Editing a minibinder against a DUF1840 protein

The target is a DUF1840 domain-containing protein from Thiomicrospira.

Target sequence: MIVFSTPHHAEVKMFDDLAKFAISKMGASDALPSALSGELLAESVAKLSQAREQAQKTAASWGEDGVALAVRLAPLEALLDYAVVNNQTVMWERSAW

Starting binder sequence: GYYLIQVVLDLKGLSDSEAKEAILKEFRKRTKSKRAIENVKKVADAHFASKYEFIYTAGAYIEREKGTDRYMVNAWVAKNDQ

Backbone model:
Amino acid sequence: MIVFSTPHHAEVKMFDDLAKFAISKMGASDALPSALSGELLAESVAKLSQAREQAQKTAASWGEDGVALAVRLAPLEALLDYAVVNNQTVMWERSAW
Amino acid sequence: GYYLIQVVLDLKGLSDSEAKEAILKEFRKRTKSKRAIENVKKVADAHFASKYEFIYTAGAYIEREKGTDRYMVNAWVAKNDQ
Repeated sequence: MIVFSTPHHAEVKMFDDLAKFAISKMGASDALPSALSGELLAESVAKLSQAREQAQKTAASWGEDGVALAVRLAPLEALLDYAVVNNQTVMWERSAW
Repeated sequence: GYYLIQVVLDLKGLSDSEAKEAILKEFRKRTKSKRAIENVKKVADAHFASKYEFIYTAGAYIEREKGTDRYMVNAWVAKNDQ
């Protein structure tokens, strides 16, 4: 399991498969622990949002798959958006729980 | 606004009934929102009825970690819910 954190926001835990997918779509390092801030963070958030939107377009002809991806990523995207708005660092690391 | 409640549980060795109750107990400790608890109950009921590893509604989701009995259950709670 991987946990994402930023000051003043509830942490977001994700099981490995989804977390690794999200980190990859952010264009971020697969090293653990990692951190992002500033323009690199804003770029990563935009990349993740674009990857989600592209997957939703593909899934739109298939029904629920695009909605499911959006639901699964929503906690992480909320944390990332919060960090961008507040100019904060996002960290993520391996967690047992 | 909204806030997220996320619960991670190991449900190994529990019956479906015990597992559902364990999930609901954890959310009852964290919120008094009847709507959030109803959303959690709905996704838990659907998961145990179907055994699909990921079930969601507008306000909650449940996901089973592949190859384990660990579960992640998320619910969004509106502060000014009517």

Every structure and binding outcome here is computed, and none has been measured.

Round 1 makes the edits V8L, Y56F and M72Y, which leave the binder's predicted hold on the target far looser than that of the starting design, our first template. In the template, V8 meets the target's M1 and W97, Y56 lies against its V67, A68 and V71, and the binder's M72 covers the target's K13, M14 and F15. The variant cannot be placed with confidence, so there are no new contacts to read. The larger side chains may crowd the interface, or the tyrosine hydroxyl may be missed.

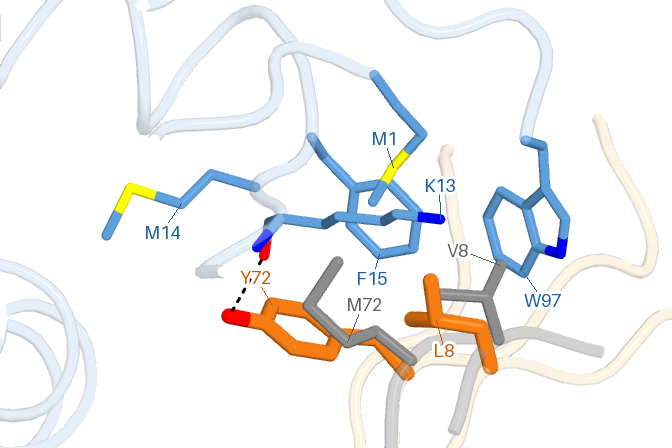
M72Y and V8L near target M1, K13, M14, F15 and W97, with old side chains in gray, new ones in orange and target residues in blue. Each close-up shows one of several predicted models, with close polar atoms joined by dashes; the text follows the consensus of the predictions, so the two can differ.

Engineered into the template in round 2, A44L, E65D and W76L loosen predicted binding. Binder position 44 makes no lasting contact, and the shortened D65 still reaches the target's F15. However, W76 rests on the target's P75 and its replacement does not. Aromatic rings stack well against proline, so this is a plausible cause, although other contacts shift too, and the binder's D10 leaves the target's W97.

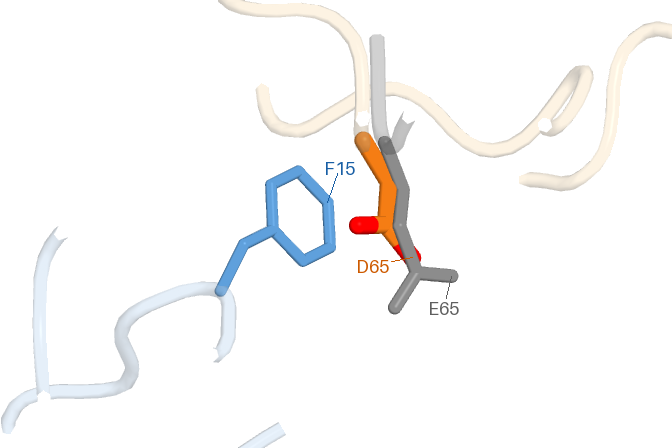
The binder's E65D edit beside target F15.

Under R70H and M72I in round 3, predicted affinity goes up. The binder's R70 touches the target's F15 and W97 and hydrogen bonds to its A96 backbone, whereas H70 keeps only F15. I72 retains the target's M14 and F15 and exchanges K13 for M1. Elsewhere, the binder's V8, Y61 and W76 gain the target's K13, P75 and A74, respectively. Compact side chains may let the binder's sheet settle against this greasy surface, making up for the lost hydrogen bond. Both edits enter the template, and they share the credit.

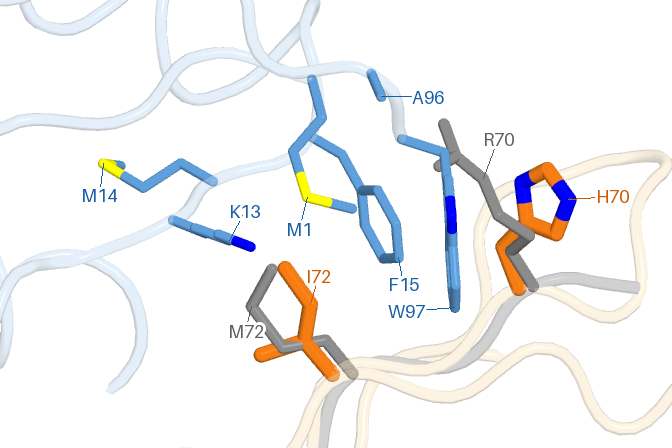
M72I and R70H with target M1, K13, M14, F15, A96 and W97.

For predicted binding, round 4's L4M, V8Y and Y56W are strongly detrimental. M4 still meets the target's P75, but Y8 trades the target's K13 for F15, and W56 lets go of its A68. The binder's I72 also loses the target's M1. A larger ring offers more surface, yet here the extra bulk seems to displace existing packing.

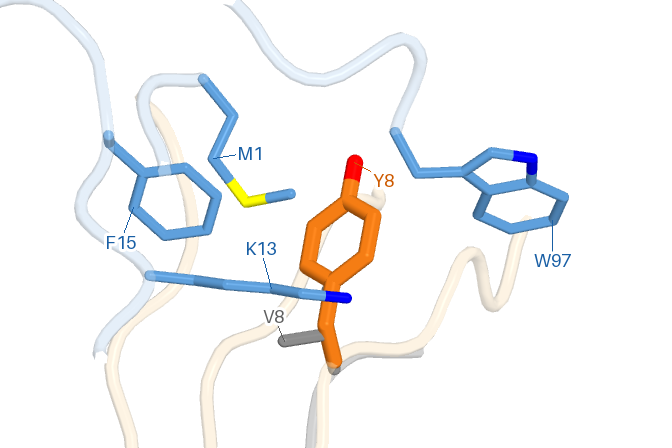
V8Y among target M1, K13, F15 and W97.

Once Y56V, R64S and E65L are in the sequence in round 5, expected affinity is much lower. No reliable complex emerges. Valine probably cannot span the target's V67, A68 and V71 as tyrosine does. The other edits remove charges near the target's F15, which the binder's E65 touches and R64 only grazes, so they may contribute.

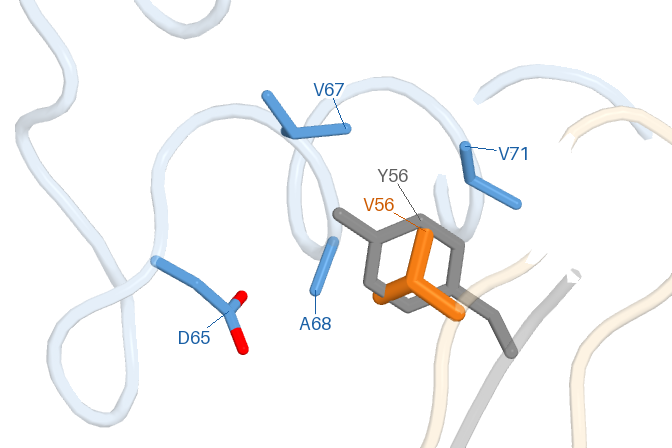
Y56V opposite target D65, V67, A68 and V71.

Next to the template, round 6's variant with K29S, A44V and A58P is predicted to bind better. None of these positions holds a steady contact before or after, so the contacts do not explain the gain. Proline restricts the backbone, and P58 might stiffen the loop just beyond the binder's Y56, but that is conjecture. All three edits are carried forward.

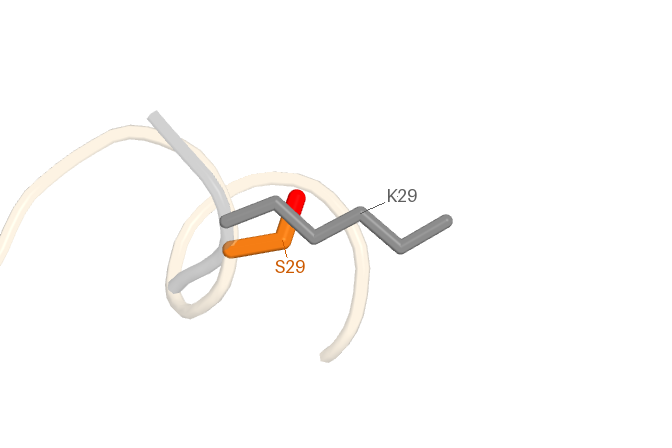
K29S, with no target residue near enough to draw.

In round 7, L14F and A78P leave the predicted hold about as it was. Binder position 14 is in a loop and 78 is on the fourth strand, and neither engages the target consistently with either side chain. The template stays unchanged.

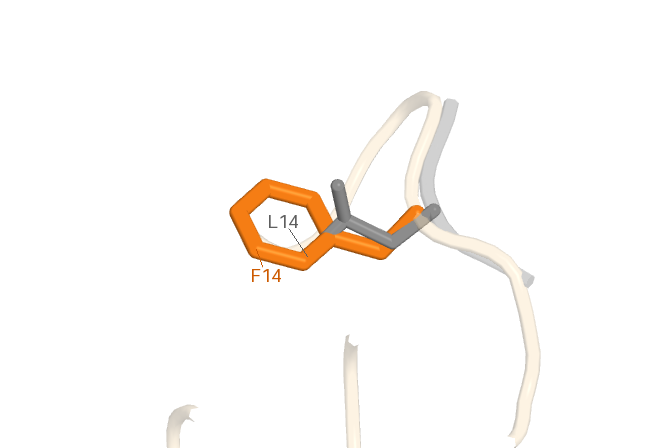
L14F, with no target residue within drawing range.

Introduced in round 8, D10Y, Y56E and R64S sharply loosen predicted binding. The binding arrangement becomes uncertain. Glutamate puts a charge where Y56 covers the target's nonpolar A68 and V71, and burying a charge without a partner is costly. That is a likely problem, though the edits also alter D10, which rests on the target's W97, and the peripheral R64.

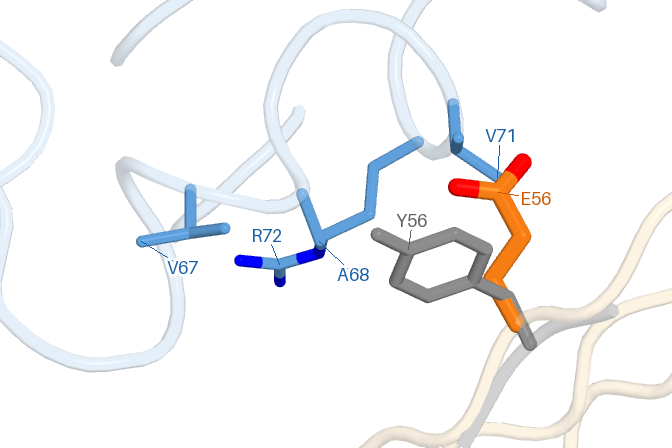
Y56E with target V67, A68, V71 and R72, the variant overlaid on the earlier design's pose.

With E53T, F54M and I72V in round 9, predicted affinity goes down steeply. Binder position 53 stays out of contact. F54 covers the target's A68, V71 and R72, while M54 reaches V67 and R72. The binder's V72, one carbon smaller than isoleucine, keeps the target's F15 but loses M14, and Y61 slips off the target's P75. Hydrophobicity alone appears insufficient, since these nonpolar replacements cover the surface less well.

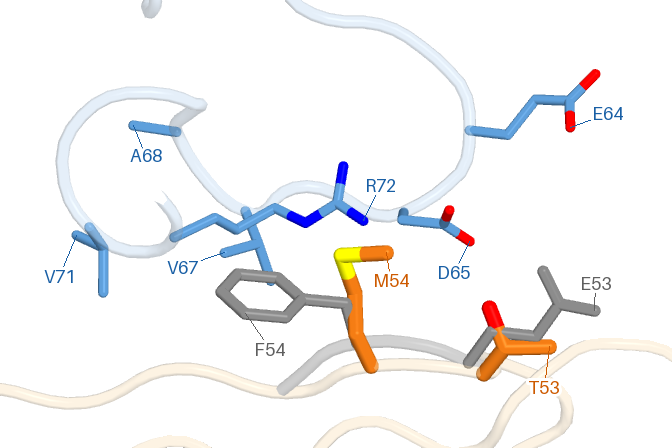
F54M and E53T near target E64, D65, V67, A68, V71 and R72.

In round 10, F54Y, E65L and H70M are highly detrimental to predicted binding. The variant has no dependable placement. F54Y adds a hydroxyl to a ring lying against the target's helix, where it may find neither room nor a partner. The other edits replace the binder's E65, beside the target's F15, and H70, beside F15 and W97, so either patch could be responsible.

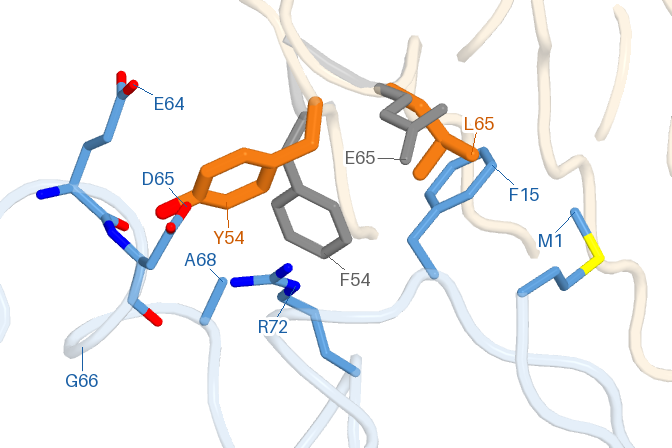
F54Y and E65L superimposed on the earlier design's pose, with target M1, F15, E64, D65, G66, A68 and R72.

Once round 11 installs Q6L, Y61V and E63R, expected affinity is far lower. No trustworthy complex forms, and the template suggests why. Q6 hydrogen bonds to the backbone of the target's K13, which leucine's side chain cannot do. Y61 spreads across the target's V71, R72 and P75, a wide area for valine. E63 forms a salt bridge with the target's R72, and arginine would put like charges together.

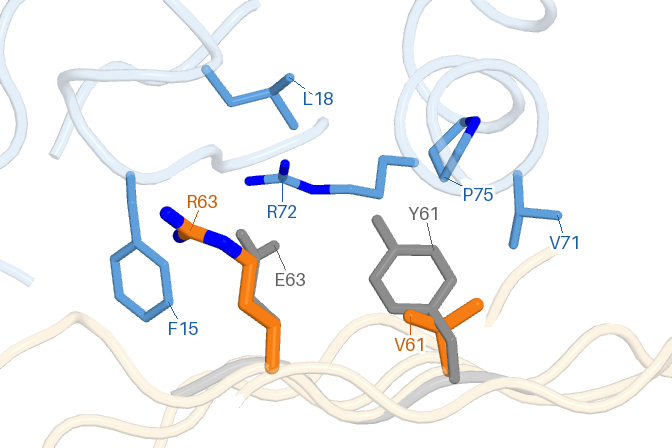
Y61V and E63R placed on the earlier design's pose, with target F15, L18, V71, R72 and P75.

Compared with the template, round 12's D10Y, Y56N and E65L variant is predicted to bind much worse. Its position on the target is unresolved. Small, polar asparagine seems a poor substitute for the ring covering the target's A68 and V71. Still, D10Y beside the target's W97 and E65L beside its F15 have both appeared in earlier losses and remain suspects.

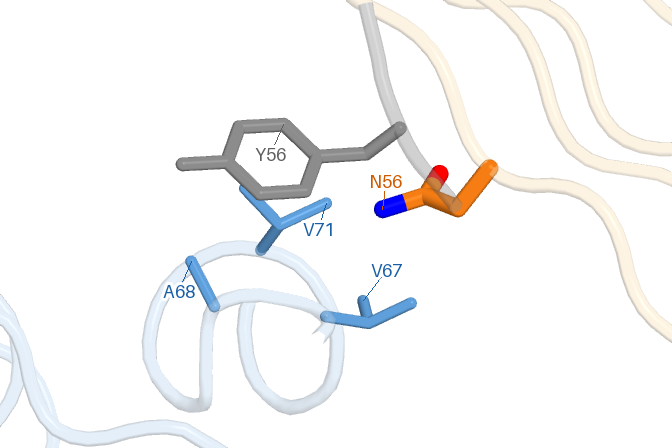
Y56N facing target V67, A68 and V71.

Round 13's Y61M, E63Y and E65F leave the predicted hold far looser. Again the complex is uncertain. The edits remove the ring over the target's V71, R72 and P75, along with the acid that pairs with R72. Adding aromatic groups near the target's F15 might look attractive, but it does not compensate in this combination.

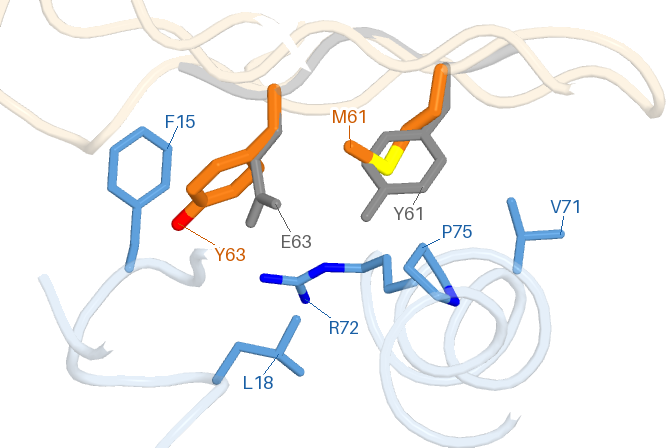
E63Y and Y61M with target F15, L18, V71, R72 and P75, shown on the earlier design's pose.

Built into the template in round 14, Y56H, E63Y and Y71E greatly loosen predicted binding. There is no convincing arrangement to inspect. Histidine offers the target's A68 and V71 a smaller, more polar ring, and E63Y again gives up the salt bridge to its R72. The binder's Y71 only brushes the target's F15, so any harm from that edit may come through the binder's own fold.

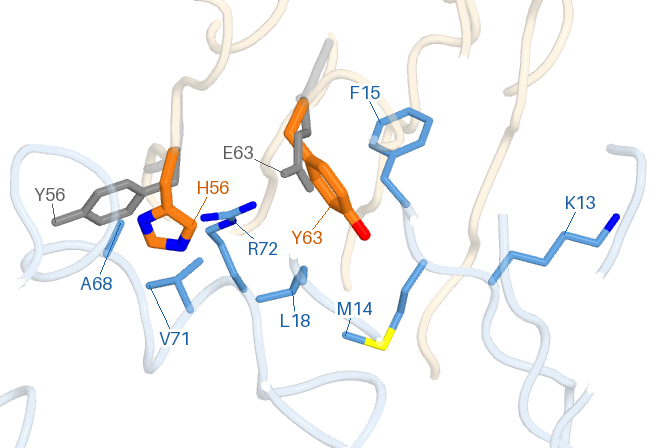
Y56H and E63Y aligned to the earlier design's pose, with target K13, M14, F15, L18, A68, V71 and R72.

Under I37L, N39A and Y61F in round 15, predicted affinity rises. Positions 37 and 39 lie in the binder's second helix, without lasting target contact. F61 keeps the packing on the target's V71, R72 and P75 but gives up the hydrogen bond to the R72 backbone. The binder's E63 now packs against that arginine as well as pairing with its charge. The ring appears to matter more than its hydroxyl, although the helix edits may also help. All three join the template.

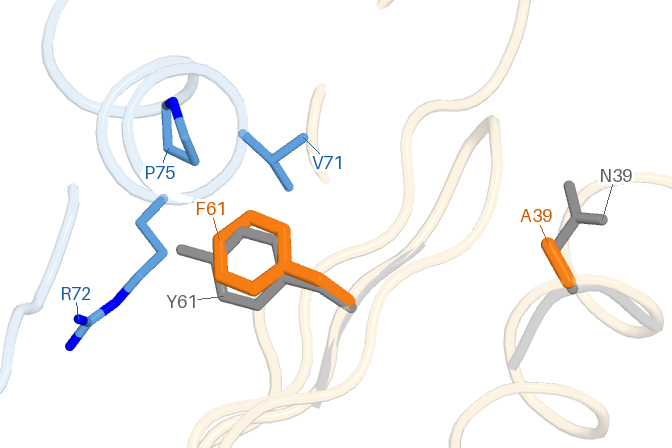
Y61F and N39A, with target V71, R72 and P75.

For predicted binding, round 16's V8F, L9A and G59K are severely detrimental. F8 meets the same target residues as valine, M1, K13 and W97. Binder position 9 still only skims W97, and 59 remains out of contact. Yet the binder's E63 loses its packing on the target's R72, and I72 loses the target's M1. As in round 4, a ring at position 8 may push its neighbour aside. Removing a buried leucine or a flexible glycine can also strain a fold, so the cause remains open.

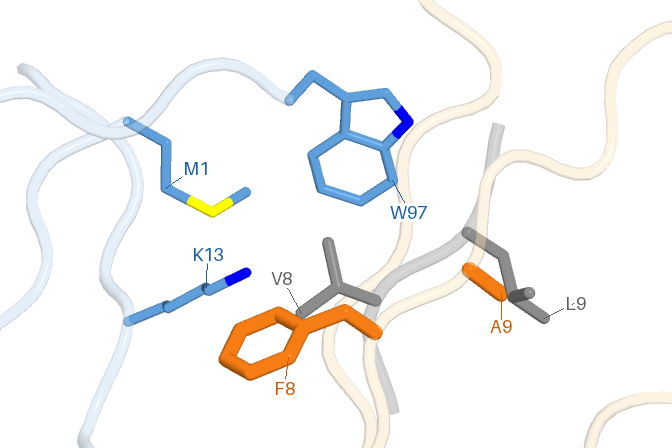
V8F and L9A near target M1, K13 and W97.

Once I72M and N74I are present in round 17, expected affinity is much lower. The binder's restored M72 touches the target's F15 and R72 instead of M1, M14 and F15. I74 engages the target's V71 and P75, where asparagine barely reached P75. The binder's L4, Q6 and W76 also gain contacts on that helix, but F54 loses the target's V71 and R72, and Q6 stops packing on its K13. The binder seems to shift, gaining new contacts at the expense of more useful ones.

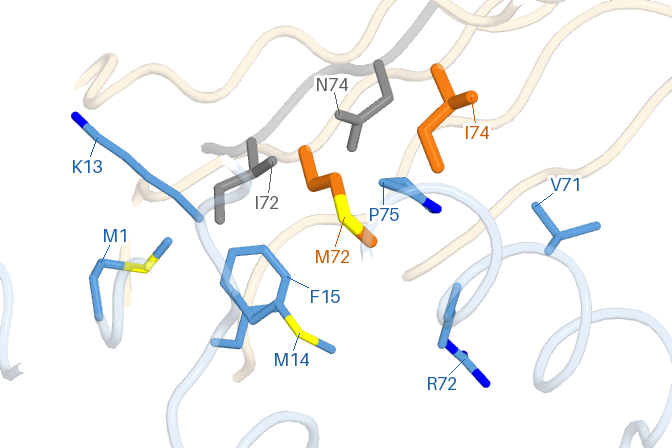
I72M and N74I with target M1, K13, M14, F15, V71, R72 and P75.

Beside the template, round 18's F54Y, H70Y and I72G variant is predicted to bind far worse. It finds no reliable placement. Glycine removes the side chain that fills the space by the target's M1, M14 and F15, and it generally destabilizes strands. The tyrosines also add bulk against the target's helix at binder position 54 and against its F15 and W97 at position 70.

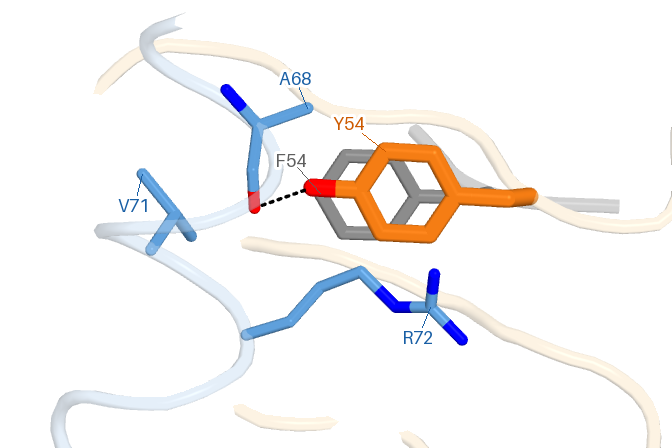
F54Y against target A68, V71 and R72.

In round 19, L4I and F61Y leave the predicted hold looser. I4 still meets the target's P75, and Y61 still covers its V71, R72 and P75. The losses occur nearby, where the binder's F54 leaves the target's V71, E63 stops packing on R72, and W76 leaves the target's A78. Together with round 15, this suggests a preference for phenylalanine at 61, though L4I could account for the decline.

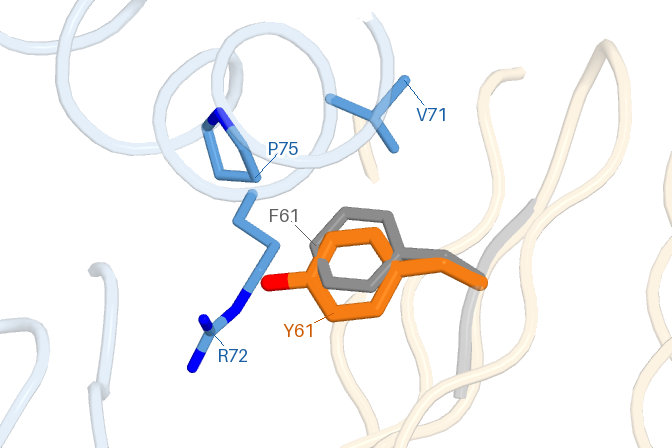
F61Y beside target V71, R72 and P75.

The best design is the template from round 15, which carries K29S, I37L, N39A, A44V, A58P, Y61F, R70H and M72I. It is predicted to bind far better than the start, with a confidently modelled interface.

Final binder sequence: GYYLIQVVLDLKGLSDSEAKEAILKEFRSRTKSKRALEAVKKVVDAHFASKYEFIYTPGAFIEREKGTDHYIVNAWVAKNDQ

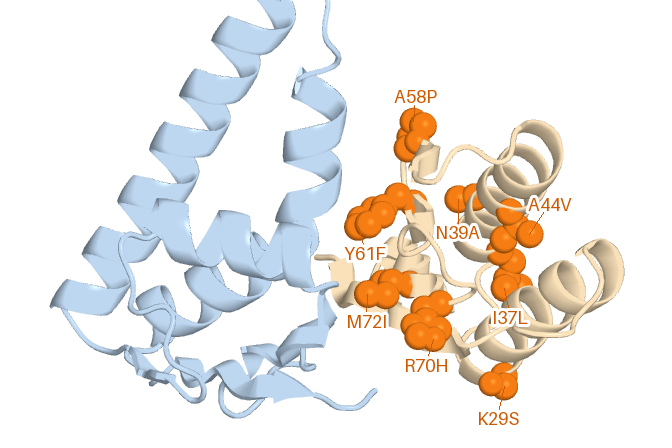
The whole final complex, with the target in pale blue, the binder in pale orange and side chains that differ from the start as orange spheres.

The predictions favor a binder sheet that covers two patches on this target. The first is the helix running from the target's V67 to A78, which suits aromatic side chains: F54, Y56 and F61 around the target's V71, and W76, joined by L4, at its P75. In the final model, Y56 also hydrogen bonds to the target's D65, and the binder's E63 supplies a negative partner for the target's R72.

The second patch comprises the target's M1, K13, M14, F15 and W97. Here the predictions favor modest, closely fitting side chains, namely the binder's V8, H70 and I72, with Q6 bonding to the target's K13 backbone and the acidic D10 and E65 alongside.

The changes to avoid, as the predictions read, are enlarging binder position 8, shrinking the isoleucine at 72, replacing F54 or Y56, removing the ring at 61 or 76, taking away the acid at 63, and making 65 hydrophobic. Because every round combines edits, these preferences are inferred from patterns, and no single edit has been shown to cause its round's outcome.